The target is a DUF4242 domain-containing protein from a Dehalococcoidia bacterium.

Target sequence: MPLYRIRRDVGEISQEDLDAASFRAIVCAPQFPGLKWVRSYWDRFGGRLDCIYEAVNAEQLEEHARVSRIPCDEVSEVTEMLPDTYLHG

Starting nanobody, numbered sequentially along the chain: QVQLVESGGGLVQAGGSLRLSCAASGSIPSNNIRGWYRQAPGKQRELVAAIDSSGLIYYADSVKGRFTISRDNAKNTVYLQMNSLKPGDTAVYYCNLLQFRGGRMFVYWGQGTQVTVSS

In silico complex, binder last:
């Protein structure tokens, strides 16, 4: 399953609003077979989220964002790199 | 193991009401999300409403103000009160239960109940 990074420009979002957005993301996900939220990183001072998802394609993630009413400012296919992959062992 | 059984579907005139029920049985986790989804012929399944164990609720825009989700934890049952029904609400309605374990989401689906709204 391809892996994507989504940049979301959220600005000065409160924890309460972020929790509500996260709930929407979770409950909208079952509409999209193969779509799986993996993890997110919240840059509070920069007002940005970076969300890591598995999905069939970028269009699926754009539609998920529209249905869940969450910002979707950039979607990029990415490859995960882990230190363990580069260890001889 | 979780099993879900929907009931309460049927044929109703436009403007009418129906109440759907979804009873859960088996090993039901205390922290879960219950949802209602619907699928009309030739369309993708879409979220209608969801409620978590703390009472946080979400409604699709198309049903806000007309549908009400609620849960009865003693009966392990979630309800969807559907008022002011329109022909566009015609679909098979599915309930589900979302559980998170080790950061992974597990989804259990009911078998569905038909709702038909005639003009």
């Amino acid at each position: 399953m391809p892996l994507y990074r989504i940049r979301r420009d959220v600005g000065e979002i409160s924890q309460e609003d972020l929790d509500a957005a996260s709930f929407r993301a979770i409950v909208c996900a079952p509409q999209f077979p193969g779509l799986k939220w993996v993890r997110s990183y919240w840059d509070r001072f920069g007002g940005r989220l970076d969300c890591i998802y598995e999905a069939v394609n970028a269009e699926q993630l754009e539609e998920h964002a529209r249905v869940s009413r969450i910002p979707c400012d950039e979607v990029s296919e990415v490859t995960e790199m882990l230190p363990d992959t580069y260890l001889h062992g | 193991q979780v099993q879900l059984v929907e009931s309460g579907g049927g044929l109703v005139q436009a403007g009418g009401s129906l109440r759907l029920s979804c009873a859960a049985s088996g090993s039901i986790p205390s922290n879960n999300i219950r949802g209602w989804y619907r699928q009309a012929p030739g369309k993708q399944r879409e979220l209608v409403a969801a409620i978590d164990s703390s009472g946080l609720i979400y409604y699709a825009d198309s049903v806000k103000g007309r549908f009400t989700i609620s849960r009865d934890n003693a009966k392990n049952t979630v309800y969807l009160q559907m008022n002011s029904l329109k022909p566009g609400d015609t679909a098979v309605y599915y309930c589900n239960l979302l559980q998170f374990r080790g950061g992974r989401m597990f989804v259990y689906w009911g078998q569905g109940t038909q709702v038909t709204v005639s003009s």

Every structure and outcome here is computed from models of the interface, not measured.

## L56F

Would the L56F mutant bind the target better or worse than the starting design, our first baseline? It is predicted to bind worse. In CDR2, Leu56 rests against the target's Phe23. Phenylalanine keeps that contact and also reaches target Ala20, so the contacts do not explain the loss.

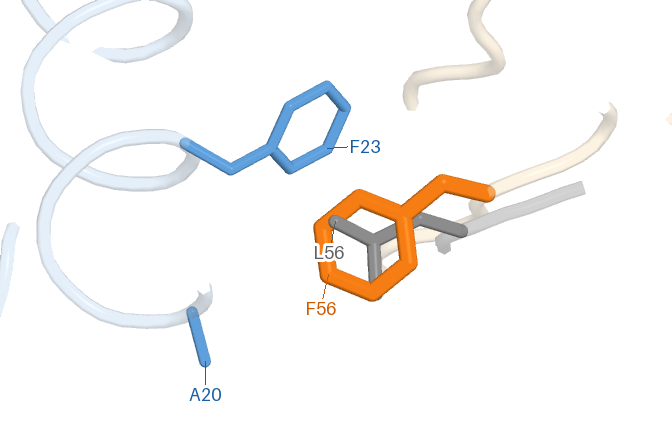
L56F beside target Ala20 and Phe23, with the old side chain gray, the new one orange and target residues blue. Each close-up shows one of several predicted models, with close polar atoms joined by dashes; the description keeps to bonds found in a majority of the models.

## L56F/M105L

Would L56F/M105L tighten or loosen the grip? It loosens the predicted grip greatly. The added substitution shortens Met105 in CDR3, which only grazes target Ile26, Ala29 and Pro30. The mutant cannot be placed reliably on the target, leaving the cause unclear.

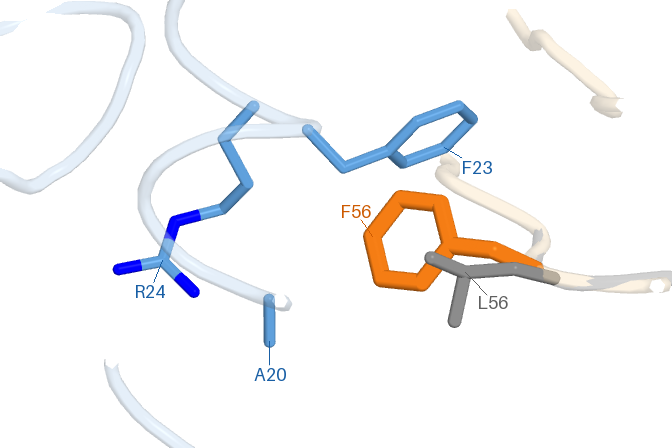
L56F overlaid on the earlier pose, with target Ala20, Phe23 and Arg24.

## A50L/M105W

Would A50L/M105W bind less well than the baseline? Yes, far less well in the prediction, with no dependable binding arrangement. Both side chains grow. Ala50 in CDR2 already touches target Val27, so crowding is plausible, though either substitution could be responsible.

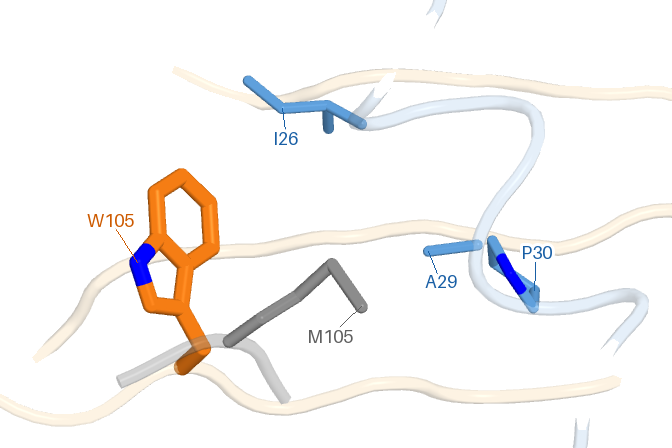
M105W overlaid on the earlier pose, with target Ile26, Ala29 and Pro30.

## F100E

Does F100E sacrifice binding strength? Yes, predicted strength falls sharply. Phe100 in CDR3 lies against target Ile26, whereas the glutamate mutant finds no convincing fit. A charge is probably costly beside that nonpolar side chain.

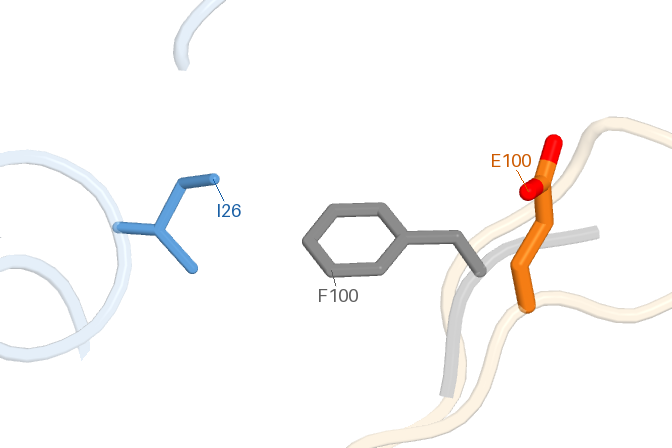
F100E overlaid on the earlier pose, with target Ile26.

## L98F

Does L98F improve, impair or maintain binding? It improves predicted binding greatly and becomes the baseline. Leu98 in CDR3 touches target Pro30, while Phe98 spans the target's Ile26, Val27 and Pro30. The broad ring appears to cover this nonpolar stretch of helix more fully. The binder's Ile33, Ala50 and Leu56 also gain contacts, although its Tyr37 loses touch with target Gln31.

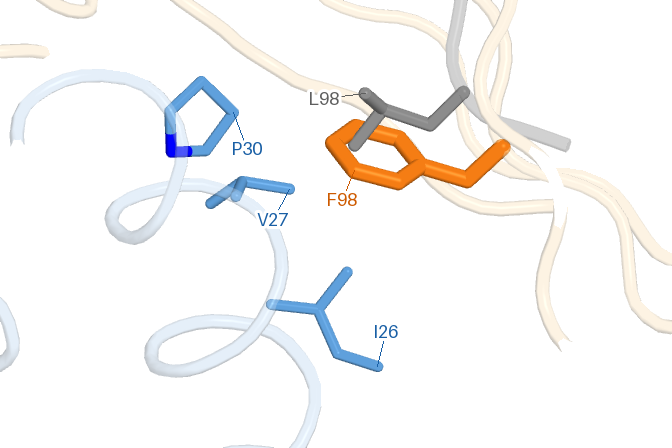
L98F with target Ile26, Val27 and Pro30.

## A50M

Would A50M bind better or worse than this new baseline? Far worse, by prediction. Ala50 now nestles against target Phe23 and Val27, and with methionine the binder has no reliable placement. The space probably accommodates little more than a methyl group.

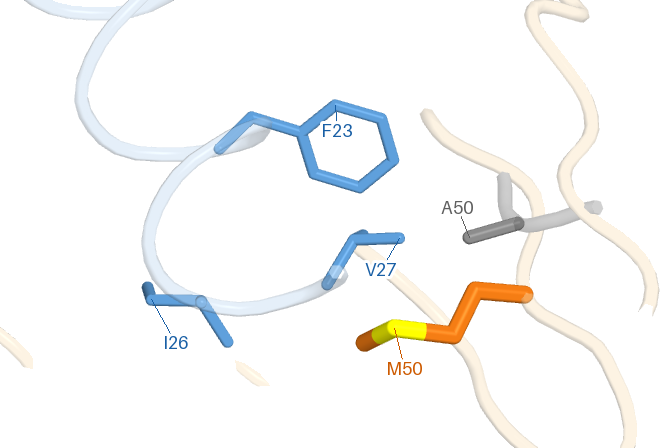
A50M with target Phe23, Ile26 and Val27.

## D52N/M105L

Would D52N/M105L tighten or loosen the grip? It tightens the modelled grip, and both substitutions join the baseline. In CDR2, Asn52 meets target Phe23 as Asp52 did, while Leu105 touches target Ile26 more lightly than Met105. Removing a charge beside the aromatic ring may help, but that change is not tested alone.

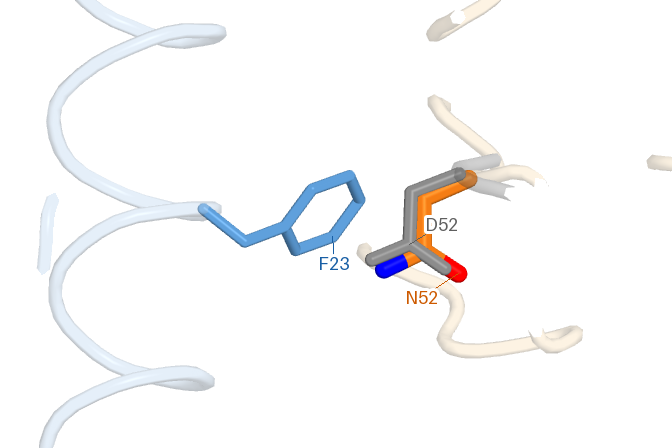
D52N with target Phe23.

## I57G/Y58S

Would I57G/Y58S bind less well than the baseline? Yes, weaker binding is expected. Tyr58 in CDR2 lies against target Phe23, Arg24 and Cys28 and hydrogen-bonds to the backbone of target Val67. Serine retains only the Phe23 contact. Binder position 57 hardly meets the target either way, so losing tyrosine's reach seems the likelier cause.

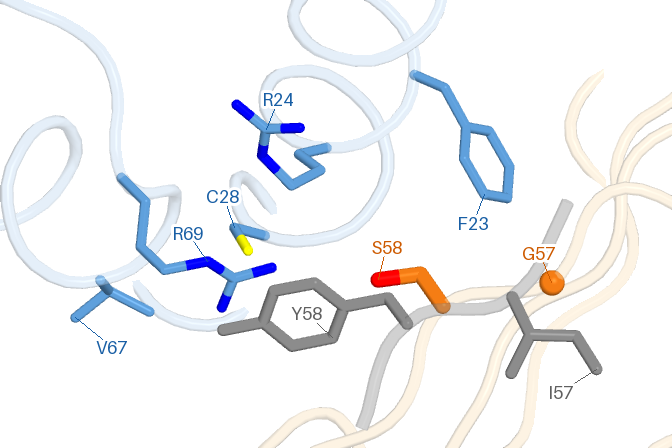
I57G/Y58S with target Phe23, Arg24, Cys28, Val67 and Arg69.

## L56E

Does L56E sacrifice binding strength? No, predicted strength is about the same, and the baseline keeps leucine. Both side chains touch target Ala20 and Phe23. Glutamate may pack with its carbon stem while leaving its charge in water.

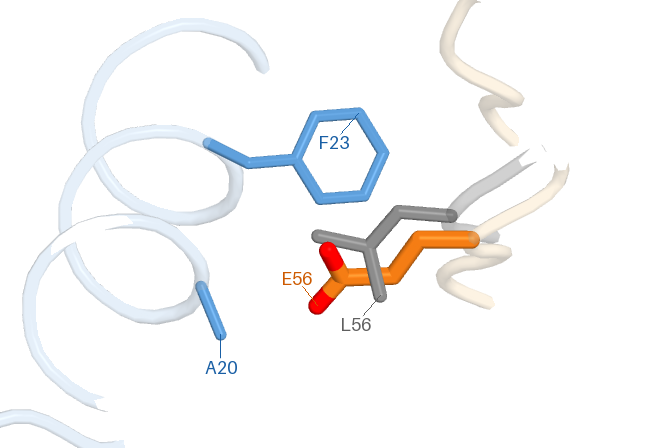
L56E with target Ala20 and Phe23.

## A50L/L56K

Does A50L/L56K improve, impair or maintain binding? It severely impairs predicted binding. Both original residues touch target Phe23, but the mutant yields no trustworthy complex. Crowding at binder position 50 would fit the A50M result, although the lysine may contribute.

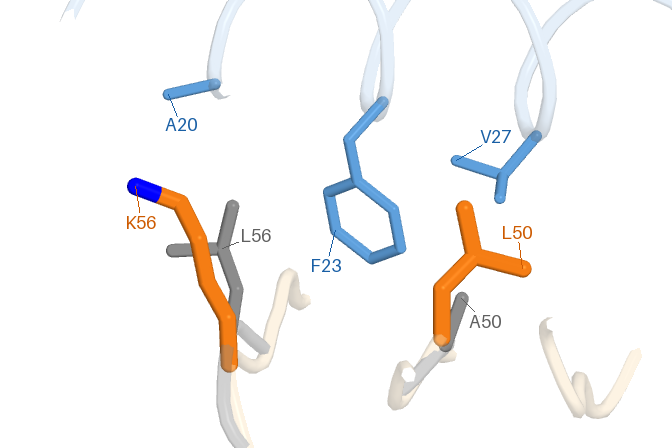
A50L/L56K overlaid on the earlier pose, with target Ala20, Phe23 and Val27.

## I57L/Y58A

Would I57L/Y58A bind better or worse than the baseline? Worse, as modelled. Leu57 only brushes target Phe23, like the isoleucine it replaces. Ala58 still touches that ring but gives up target Arg24, Cys28 and Val67. The binder's framework Leu47 also loses its contact with Cys28 and its backbone hydrogen bond to target Gln31. Again, a small residue at position 58 seems insufficient.

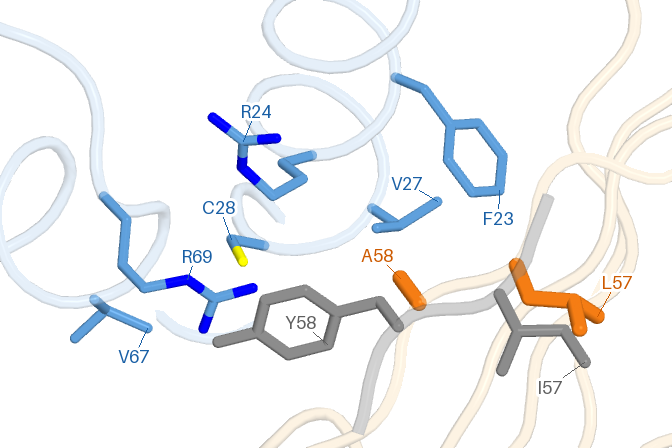
I57L/Y58A with target Phe23, Arg24, Val27, Cys28, Val67 and Arg69.

## A50P

Would A50P tighten or loosen the grip? It loosens the computed grip considerably. Proline keeps alanine's contacts with target Phe23 and Val27, but the binder's Leu47 and Tyr58 lose target Cys28, and its Leu56 loses target Ala20. Proline restricts the backbone and lacks an amide hydrogen, so it may distort the strand that positions these neighbours.

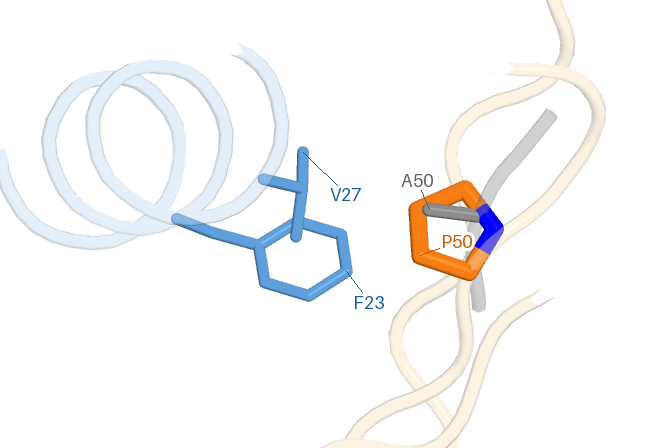
A50P with target Phe23 and Val27.

## I33F/N52A

Would I33F/N52A bind less well than the baseline? No, it is predicted to bind better, and both substitutions carry forward. In CDR1, Phe33 keeps isoleucine's contacts with target Phe23 and Ile26 and adds Val27. The binder's Ala52 still meets Phe23. A larger ring and a smaller, nonpolar partner may suit this hydrophobic patch, though their contributions cannot be separated.

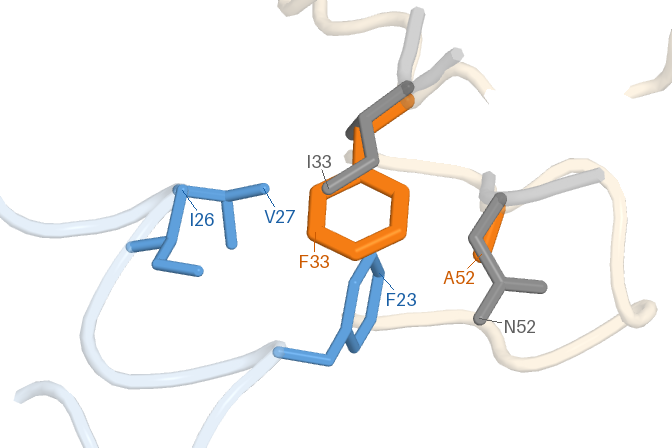
I33F/N52A with target Phe23, Ile26 and Val27.

## Y59F/F98Y

Does Y59F/F98Y sacrifice binding strength? Yes, the predicted loss is large. Tyr98 keeps target Ile26 and Pro30 but loses Val27, perhaps because its hydroxyl suits that nonpolar surface poorly. In CDR2, Phe59 no longer makes the backbone hydrogen bond that links Tyr59 with target Arg69. Either loss could matter.

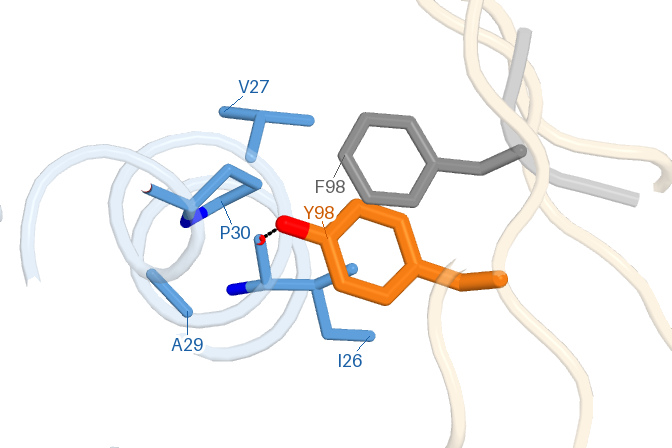
F98Y with target Ile26, Val27, Ala29 and Pro30.

## A52Y/L105F

Does A52Y/L105F improve, impair or maintain binding? It is expected to impair binding greatly. Tyr52 still touches target Phe23, and Phe105 settles against target Ile26 and Trp37, where leucine only grazed Ile26. These contacts do not account for the decline, though the added bulk may strain the fit.

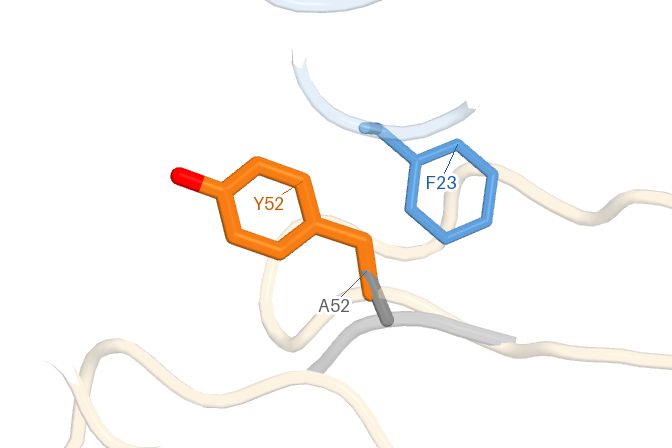
A52Y with target Phe23.

## I57V

Would I57V bind better or worse than the baseline? Neither: predicted binding is about the same, and Ile57 stays. Both side chains merely skim target Phe23, so trimming one carbon probably removes little that matters.

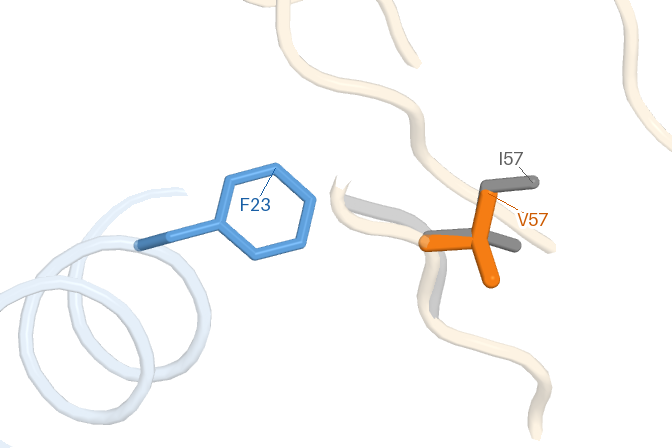
I57V with target Phe23.

## Y58H/F100Y

Would Y58H/F100Y tighten or loosen the grip? Likely neither, according to the prediction, so the baseline stands. His58 loses target Phe23 and Cys28, but keeps the target's Arg24, Arg69 and Val67 contacts and adds a hydrogen bond to Arg69. Tyr100 has no lasting hold on target Ile26. The new polar bond may offset the lost packing.

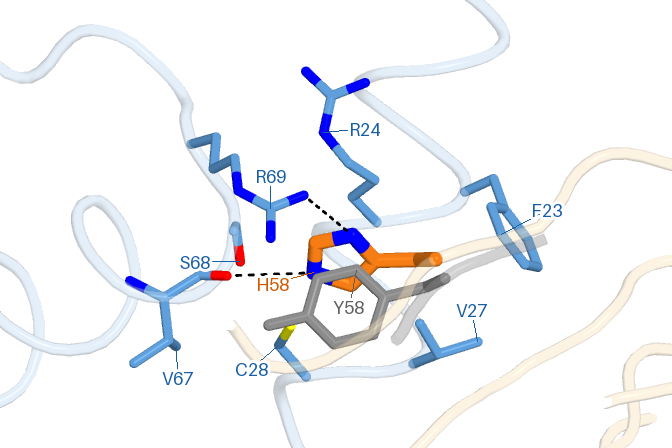
Y58H with target Phe23, Arg24, Val27, Cys28, Val67, Ser68 and Arg69.

## L56M

Would L56M bind less well than the baseline? No, it is modelled to bind about as well, and Leu56 remains. Methionine offers a similar nonpolar surface to the same target residues, Ala20 and Phe23.

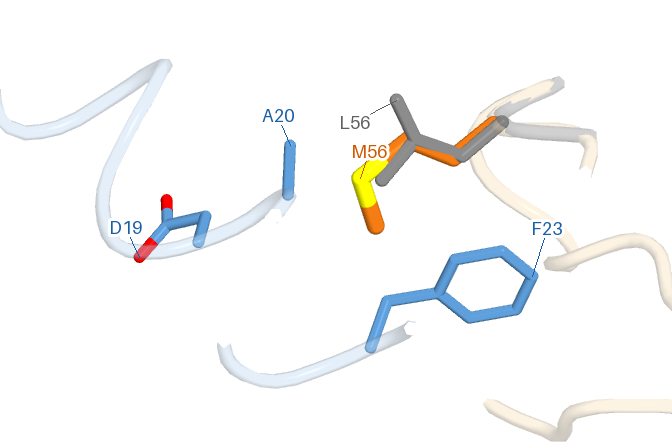
L56M with target Asp19, Ala20 and Phe23.

## What the target favors

The best design carries I33F/D52A/L98F/M105L and is predicted to bind far better than the start, with a confidently modelled interface.

Final sequence: QVQLVESGGGLVQAGGSLRLSCAASGSIPSNNFRGWYRQAPGKQRELVAAIASSGLIYYADSVKGRFTISRDNAKNTVYLQMNSLKPGDTAVYYCNLFQFRGGRLFVYWGQGTQVTVSS

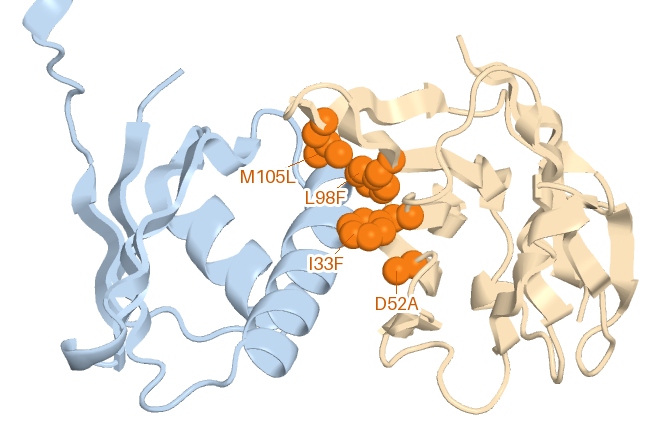
The final complex, with the target pale blue, the binder pale orange and side chains that differ from the start as orange spheres.

The predictions favor close nonpolar coverage of the target's helical face at Phe23, Ile26, Val27 and Pro30. On the binder, Phe98 is the clearest single gain, and Phe33 paired with Ala52 adds to it. Position 50 favors alanine, while position 58 favors a ring that can hydrogen-bond, such as tyrosine or histidine, reaching toward target Val67 and Arg69. The binder's Phe100 covers target Ile26. Its framework residues, never varied here, add packing through Tyr37, Leu47 and Trp109 and a salt bridge from Asp61 to target Arg69.

Binder position 56 accepts leucine, methionine or glutamate, and position 57 accepts isoleucine or valine. The predictions disfavor bulk or proline at 50, phenylalanine at 56 and glutamate at 100. Paired substitutions also argue, less directly, against small residues at 58, tyrosine at 52 or 98, and large aromatics at 105. Added bulk appears to pay only where the target leaves room for it.